Mutations in an antibody Fv against the enamine deaminase RidA

The starting design was an antibody Fv of 229 residues, modelled against a largely helical surface of RidA, an alphaproteobacterial enzyme that clears reactive enamine intermediates. All structures and changes in binding described here were predicted by computation, and none was measured.

Target sequence: MSPRQSHSTDRSWEVACGYSRAVRVGPYAETALCSPCAPDGTVLHPGDVYRQTLVCLDIIRESLEAVGMTMADVVKTRIYVVDPQHWKDSGRAHGEVFADIRPALGWVYMSSFFAPGITVEVEATAYRAG

Starting design: VH: EVQLVESGGGLVQPGGSLRLSCAASGFTFSSSAMHWVRQAPGKGLEWVAVVRTELETTNYADSVKGRFTISADTSKNTAYLQMNSLRAEDTAVYYCSRGHEFLPFYLQYWGQGTLVTVSS VL: DIQMTQSPSSLSASVGDRVTITCRASQDIDYFLAWYQQKPGKAPKLLIYSADILESGVPSRFSGSRSGTDFTLTISSLQPEDFATYYCQQRDNYTGLFTFGQGTKVEIK

Co-folded model of the target and the binder:
């Protein structure tokens, strides 16, 4: 049985809604869907798709490191947007971060985010062979 | 704060070898891209090599490929450049640089440089 | 190989002038371009990344822009500390190779 590791941050909704920021089971890990928000819930860089994508990816990076993985282990990313034009700047940020890793990527177009000023959310799946 | 300190420069004859070191502090070395960039006297910047420290993947400028080897020792927080078969045109100040944390395209932090002179 | 052609190679300007430096890529490089400042005897300093994003701590008089394969660094009102050499830099996504422009020296008039 592969050991199970969980990572939680100081974001209050993780406890309230009963979820972890990242979960690792053996070589496999998943992150929660990450919003471009500070731990106190403040929306960072409101309306700025590029910087918000970097915030999401930085939360993903920190969460994977907390369970002993790195961005190099990412095999799939999903980028969630409402406005179809936001694929451009979210893809720009993603491309700069993952230029040498090149995970599978999907954009998901959805109806709304939970707070004004959010333009993007990102989640990742990681796998480390070995 | 981030600090990068190069060492190992000096005078060497054509065909000779040198090994440069870049001692790093103030950041998570294992997740960093480490670069060497050189500048010949009175000339512009020329990128030389990169290593992705955790994965030890590397890339080189065509002008040095096959002669130079970049490496990293994460236990010592140190990047290296092994320079073999040196030529007069390799004379330059060699800078160590750390890529912008998780943005590998951009060179955020730079050392002071170490001079390599290749002359008979 | 992707070549970066910077223009002009040098210029003379006075404090308060608006200065524009251009960099042309030989192929499409999307937004993946940085600008660096280098003062004599010093290491380069990152000013702008991703073509138009200002690095933390860099004064707002610096700005970057992109039009196709042409990239522009603008200093809106030149200050005494801005006399330096400026370099653009890109990374080729297909080869992983990094390339600098040849540099633009900004001198006091």
């Amino acid at each position: 049985m592969s050991p199970r590791q969980s990572h939680s941050t100081d974001r209050s909704w993780e406890v309230a809604c009963g979820y972890s920021r990242a979960v690792r089971v053996g070589p496999y890990a998943e992150t929660a869907l990450c919003s471009p928000c500070a731990p106190d819930g403040t929306v960072l860089h409101p309306g700025d798709v590029y910087r918000q994508t970097l915030v999401c990816l930085d939360i993903i990076r920190e969460s994977l490191e907390a369970v002993g993985m790195t961005m190099a282990d990412v095999v799939k990313t999903r980028i969630y947007v409402v406005d179809p034009q936001h694929w451009k700047d979210s893809g720009r940020a993603h491309g700069e971060v993952f230029a040498d890793i090149r995970p599978a990527l999907g954009w998901v177009y959805m109806s709304s985010f939970f707070a004004p000023g959010i333009t993007v959310e990102v989640e990742a799946t990681a796998y480390r062979a070995g | 704060e981030v600090q990068l300190v190069e060492s190992g420069g000096g005078l060497v004859q054509p065909g000779g070898s040198l090994r440069l070191s870049c001692a790093a502090s103030g950041f998570t070395f294992s997740s960093s891209a480490m670069h060497w960039v050189r500048q010949a006297p009175g000339k512009g910047l020329e990128w030389v090599a990169v290593v992705r420290t955790e994965l030890e993947t590397t890339n080189y400028a065509d002008s040095v490929k096959g002669r130079f080897t970049i490496s990293a020792d994460t236990s010592k927080n140190t990047a290296y450049l092994q320079m073999n078969s040196l030529r007069a045109e390799d004379t330059a100040v060699y800078y160590c640089s750390r890529g912008h944390e998780f943005l590998p395209f951009y060179l955020q932090y730079w050392g002071q440089g170490t001079l390599v002179t290749v002359s008979s | 190989d992707i070549q970066m052609t910077q223009s002009p190679s040098s210029l003379s300007a006075s404090v308060g002038d608006r200065v524009t430096i251009t960099c042309r890529a030989s192929q499409d490089i999307d937004y993946f371009l940085a600008w660096y400042q280098q003062k004599p005897g010093k290491a380069p300093k990152l000013l702008i990344y991703s073509a138009d994003i200002l690095e933390s701590g860099v004064p707002s008089r610096f700005s970057g822009s992109r039009s196709g394969t042409d990239f522009t660094l603008t200093i809106s009102s030149l200050q005494p500390e801005d006399f330096a050499t400026y370099y653009c830099q890109q990374r080729d996504n297909y080869t992983g190779l990094f390339t600098f422009g040849q540099g633009t020296k900004v001198e006091i008039k």

Residues are numbered sequentially along each chain, not by an antibody scheme. Heavy CDR3 sat at the centre of the site, with Phe102 and Leu103 against a hydrophobic patch around target Leu54 and Val97. Polar contacts surrounded it: heavy Glu101 paired with target Arg61, heavy Tyr106 hydrogen-bonded to target Glu96, and heavy Arg52 and light Arg91 both formed salt bridges with target Asp100. Heavy CDR2 rested on target Thr70 and Ala72, while the light chain covered target Tyr50, Arg51 and Arg92. Each variant was made from the best design at that point, called the parent.

1. Light S50G/D52Y, both in CDR2, was predicted to destabilize the complex severely. In the parent, light Ser50 lay against target Tyr50 and hydrogen-bonded to target Arg92 and Glu96, while light Asp52 formed a salt bridge with that arginine. The variant could not be placed reliably. Removing a hydroxyl and a charge together may have undone this polar network, but the two effects could not be separated.

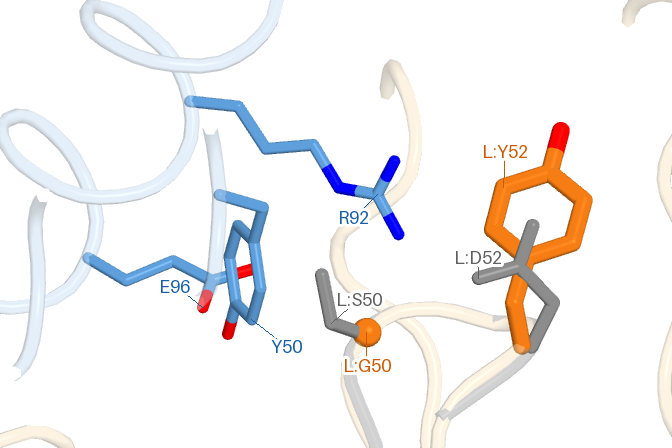
Light S50G/D52Y laid onto the parent's pose, with old side chains in gray, new in orange, and target Tyr50, Arg92 and Glu96 in blue. In every panel, a dashed line is a polar contact in that particular model; the text counts only contacts that most of the models share.

2. Heavy L103F gave a large predicted destabilization. This CDR3 leucine had fitted against target Leu54, Glu96 and Val97, and with phenylalanine no dependable binding mode emerged. Since both residues are hydrophobic, the likely problem was the size and shape of the ring.

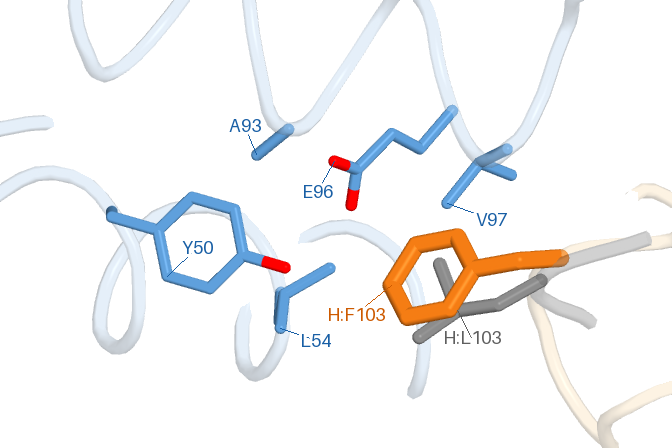
Heavy L103F with target Tyr50, Leu54, Ala93, Glu96 and Val97.

3. With light Y31G/D52N, the complex was predicted to be far less stable. Both original residues had engaged target Arg92, light Tyr31 of CDR1 by packing and light Asp52 by charge. The variant's position was uncertain, but stripping the arginine of two partners at once was a plausible cause. The starting design remained the parent.

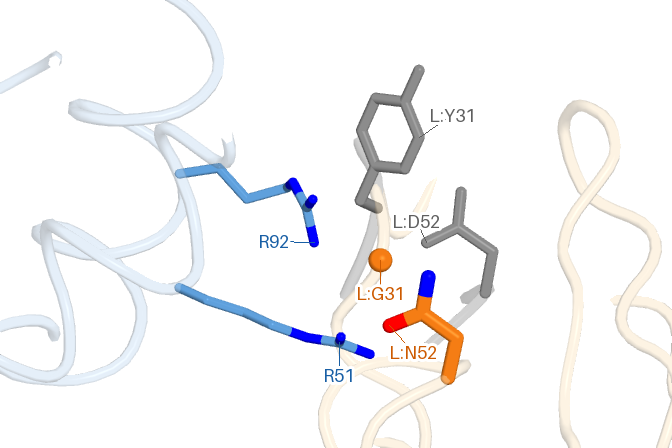
Light Y31G/D52N beside target Arg51 and Arg92.

4. Heavy E54D/E101D was predicted to stabilize the complex and became the parent. Each mutation kept the negative charge while shortening the side chain by one methylene. Heavy residue 54, in CDR2, shifted its contact from target Thr70 to Ala72. Heavy residue 101, in CDR3, lost its packing and salt bridge with target Arg61, and light Ser50 lost a backbone hydrogen bond to target Arg92. These contacts did not explain the gain, and neither mutation could be credited alone.

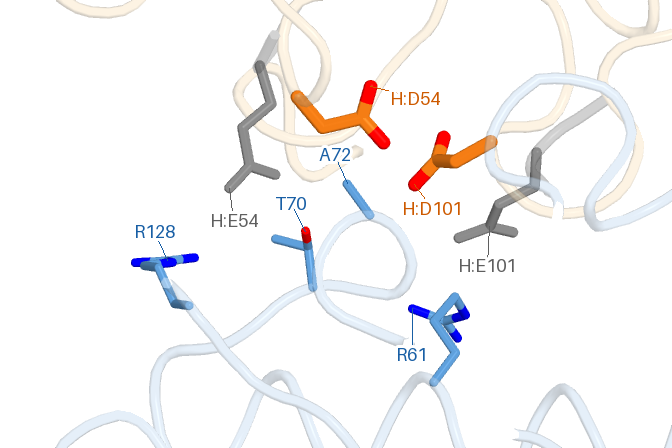
Heavy E54D/E101D with target Arg61, Thr70, Ala72 and Arg128.

5. Combining heavy P104I with light D52S was predicted to destabilize the complex greatly. Heavy Pro104 had touched target Val97, and light Asp52 had paired with target Arg92. The variant had no well-defined placement. Proline restricts the backbone, so its removal may have loosened heavy CDR3, although the lost light-chain charge could also have contributed.

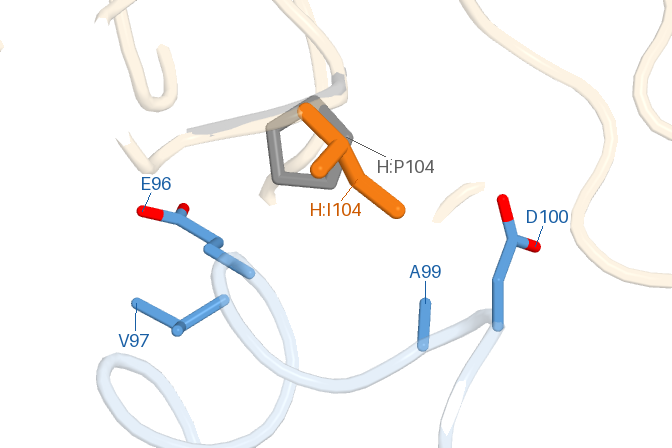
Heavy P104I near target Glu96, Val97, Ala99 and Asp100.

6. Heavy F102L stabilized the predicted complex and was carried forward. The phenylalanine had contacted target Leu54, Asp58, Arg61 and Val97; leucine kept all of these and also reached target Leu57. Elsewhere, heavy Ser31 came against target Thr70, and light Ser50 regained its backbone hydrogen bond to target Arg92. The smaller, branched side chain probably settled more easily among these helical residues.

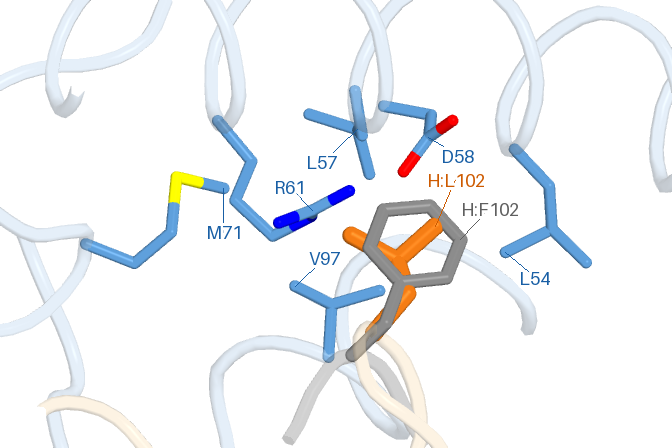
Heavy F102L among target Leu54, Leu57, Asp58, Arg61, Met71 and Val97.

7. Heavy L103P was predicted to destabilize the complex and was dropped. Proline preserved the contacts with target Leu54 and Glu96, and heavy Pro104 gained one with target Val97. However, heavy Leu102 lost target Leu54, and heavy Leu55 lost target Asp100 and Ile101. Two consecutive prolines may have reshaped the loop enough to shift residues elsewhere in the interface.

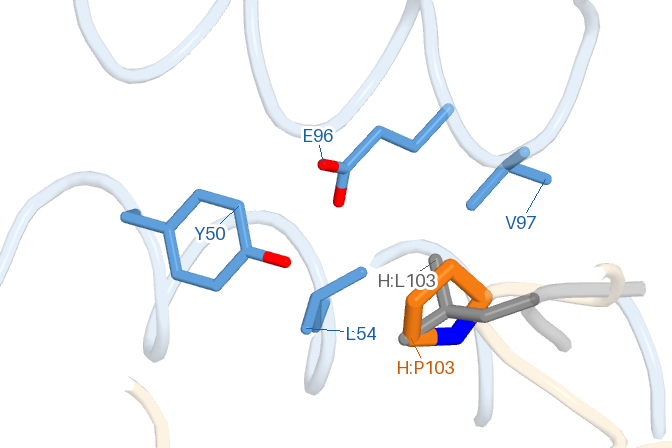
Heavy L103P with target Tyr50, Leu54, Glu96 and Val97.

8. Heavy L102V left predicted stability about the same, so leucine was retained. Valine still met target Asp58, Arg61 and Val97 but no longer reached Leu54 or Leu57. Heavy Leu55 lost target Asp100, and heavy Asp101 came near the like charge of target Asp58. New contacts may have offset these costs: heavy Thr28 touched target Glu65, and light Leu54 made a backbone hydrogen bond with target Arg51.

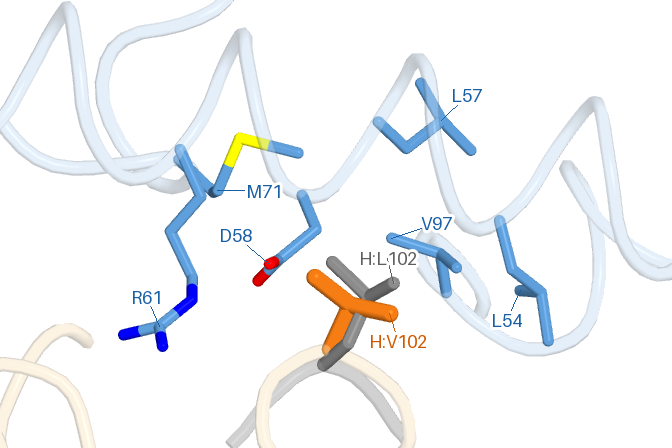
Heavy L102V among target Leu54, Leu57, Asp58, Arg61, Met71 and Val97.

9. Heavy S31G, in CDR1, was predicted neither to stabilize nor to destabilize the complex appreciably, and was not kept. Serine had hydrogen-bonded to target Glu65 and rested against Thr70, whereas glycine made no lasting contact. Those interactions apparently added little, as is common for hydrogen bonds that water can replace.

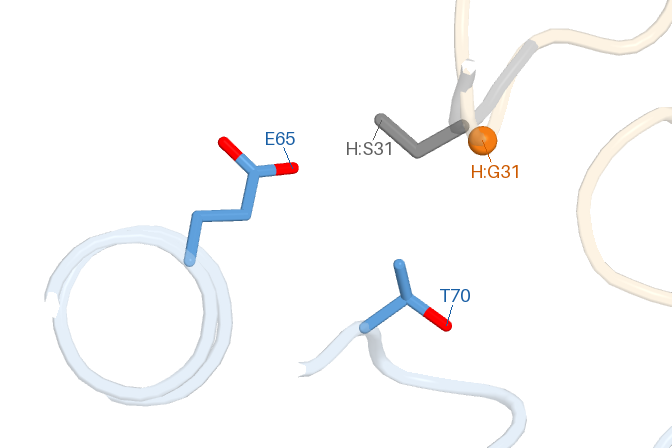
Heavy S31G beside target Glu65 and Thr70.

10. Heavy H100R was predicted to stabilize the complex and entered the parent. Neither histidine nor arginine at this CDR3 position touched the target consistently, so the contacts offered no explanation. An indirect effect on loop shape or overall charge was possible.

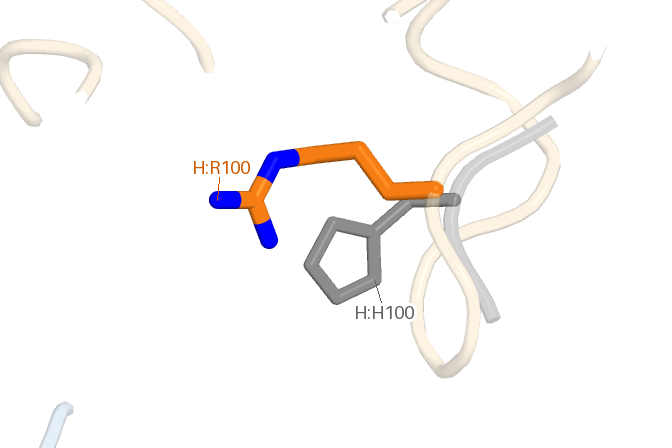
Heavy H100R, with no target residue close enough to be drawn.

11. For heavy D54L/F105N, the prediction was a sharp destabilization. Heavy Asp54 had lain against target Ala72, and heavy Phe105, in CDR3, against Ala99 in a target loop. No trustworthy arrangement was found for the variant. One mutation replaced a charge with a hydrocarbon and the other replaced a ring with a small amide; either or both could have been responsible.

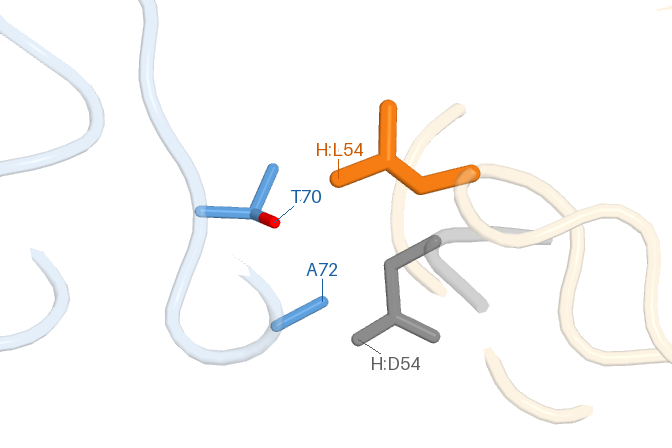
Heavy D54L laid onto the parent's pose, with target Thr70 and Ala72.

12. Light Y31N brought a predicted stabilization and was adopted. Tyrosine had only packed against target Arg92; asparagine kept that contact and hydrogen-bonded to both target Tyr50 and Arg92. Light Asp30 and Phe32 also closed in on the arginine, while light Ser50 and Asp52 gave up their bonds to it. Heavy Asp101 gained packing against target Arg61. The compact amide seemed to let light CDR1 take over target Arg92 from CDR2.

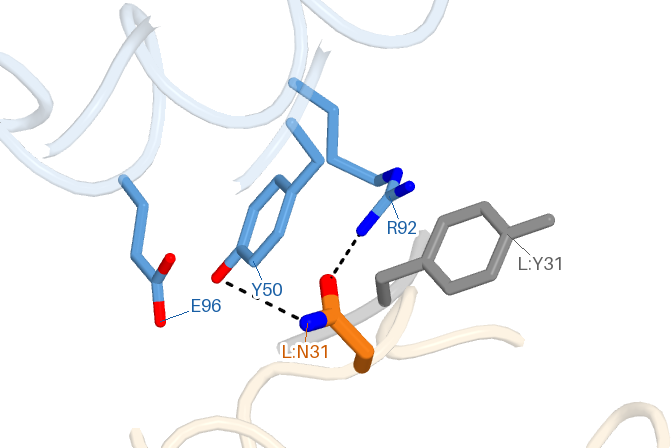
Light Y31N with target Tyr50, Arg92 and Glu96.

13. Heavy D54L/D101G was predicted to destabilize the complex strongly. In this parent, heavy Asp54 touched target Thr70 and Ala72, and heavy Asp101 packed and formed a salt bridge with target Arg61. The variant, lacking both carboxylates, could not be positioned with confidence. It shared D54L with variant 11, which cast suspicion on that mutation without isolating it.

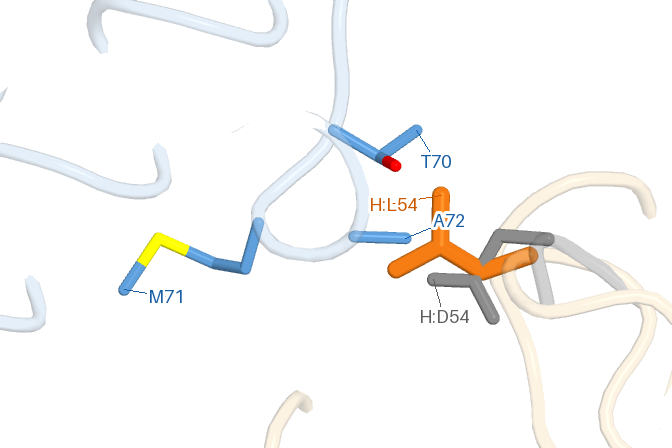
Heavy D54L superimposed on the parent's pose, near target Thr70, Met71 and Ala72.

14. Heavy F105V made the modelled complex much less stable. The ring had covered target Ala99 and Asp100, while valine only grazed Ala99. Hydrogen bonds from heavy Ser31 to target Glu65 and from light Asn31 to target Tyr50 disappeared, as did the contact of light Asp30 with target Arg92. Light Asp52 paired with that arginine again and light Ile53 met target Tyr50, evidently without compensating. Valine was probably too short to span this loop surface.

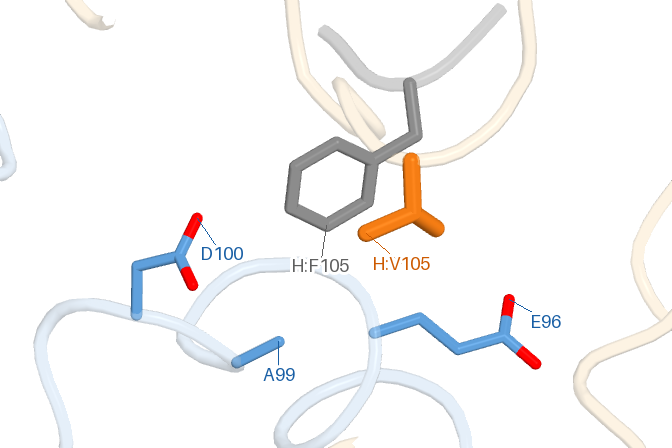
Heavy F105V beside target Glu96, Ala99 and Asp100.

15. A large destabilization was predicted for heavy D54F. Aspartate had sat against target Thr70 and Ala72, and this mutation alone left the binding mode unresolved. Together with the two leucine-containing variants, it suggested that the position suited a small acidic residue better than a bulky hydrophobic one.

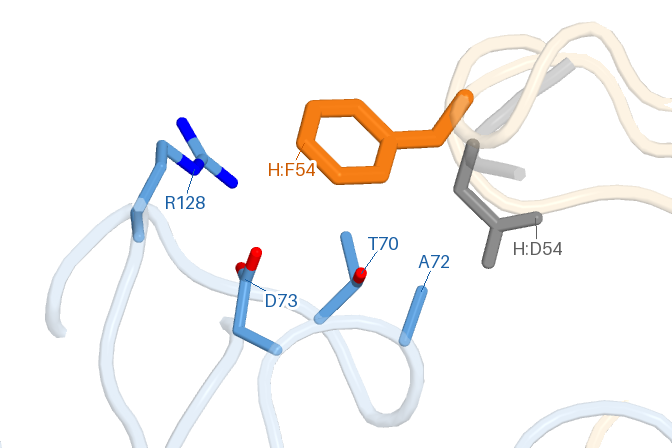
Heavy D54F with target Thr70, Ala72, Asp73 and Arg128.

16. Light F32M, in CDR1, was predicted to destabilize the complex. Phenylalanine had contacted target Arg92 and Glu96, and methionine kept only Glu96. Heavy Tyr106 lost its packing and hydrogen bond to that glutamate, and light Ser50 lost its hydrogen bond to it too. The rigid ring may have organized this junction of the two chains in a way that flexible methionine could not.

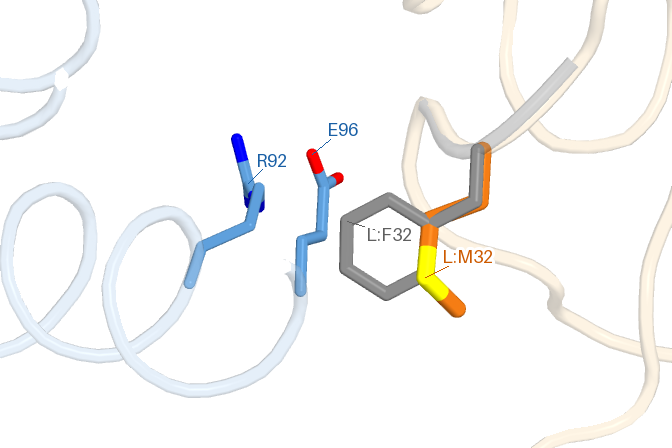
Light F32M beside target Arg92 and Glu96.

17. Heavy L102W was predicted to destabilize the complex by a wide margin. Tryptophan kept most of the leucine's contacts and added a hydrogen bond to target Asp58, but missed target Leu57. Heavy Leu103 also lost target Leu54, heavy Asp54 lost target Thr70, and heavy Ser31 lost its bond to target Glu65. The indole was probably too bulky to seat without displacing its surroundings.

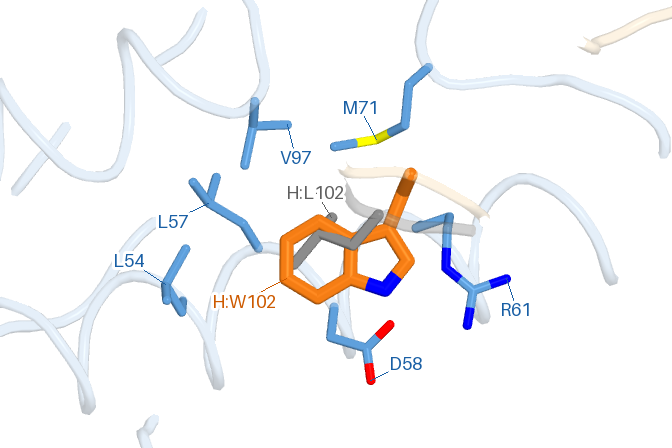
Heavy L102W among target Leu54, Leu57, Asp58, Arg61, Met71 and Val97.

The best design was variant 12, carrying heavy E54D/H100R/E101D/F102L and light Y31N. Its complex was modelled with confidence and was predicted to be far more stable than that of the starting design.

Final design: VH: EVQLVESGGGLVQPGGSLRLSCAASGFTFSSSAMHWVRQAPGKGLEWVAVVRTDLETTNYADSVKGRFTISADTSKNTAYLQMNSLRAEDTAVYYCSRGRDLLPFYLQYWGQGTLVTVSS VL: DIQMTQSPSSLSASVGDRVTITCRASQDIDNFLAWYQQKPGKAPKLLIYSADILESGVPSRFSGSRSGTDFTLTISSLQPEDFATYYCQQRDNYTGLFTFGQGTKVEIK

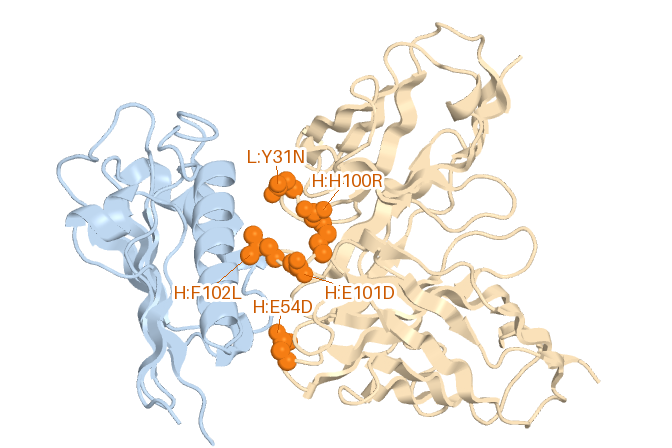
The whole final complex, with the target in pale blue, the binder in pale orange and the side chains that differ from the start as orange spheres.

Against this target, the predictions favored medium-sized aliphatic side chains on the patch formed by target Leu54, Leu57 and Val97. Leucine served at heavy 102 and 103, with valine about as good at 102. Aromatic rings were preferred on the flanks, at heavy 105 over target Ala99 and Asp100, and at light 32 against target Arg92 and Glu96.

Around that core, they favored compact polar residues: asparagine at light 31 to bond with target Tyr50 and Arg92, and aspartates at heavy 54 and 101, whose benefit was seen only as a pair. Arginine at heavy 100 helped without a steady contact. The final design also retained the salt bridges from heavy Arg52 and light Arg91 to target Asp100 and the hydrogen bond from heavy Tyr106 to target Glu96, though those binder residues were never mutated.

The predictions argued against aromatic bulk at heavy 54, 102 and 103, proline at heavy 103, and loss of the flanking rings. Replacing heavy Pro104, light Ser50 or light Asp52 also fared badly, but was tried only in double mutants, so the individual importance of those residues remained uncertain.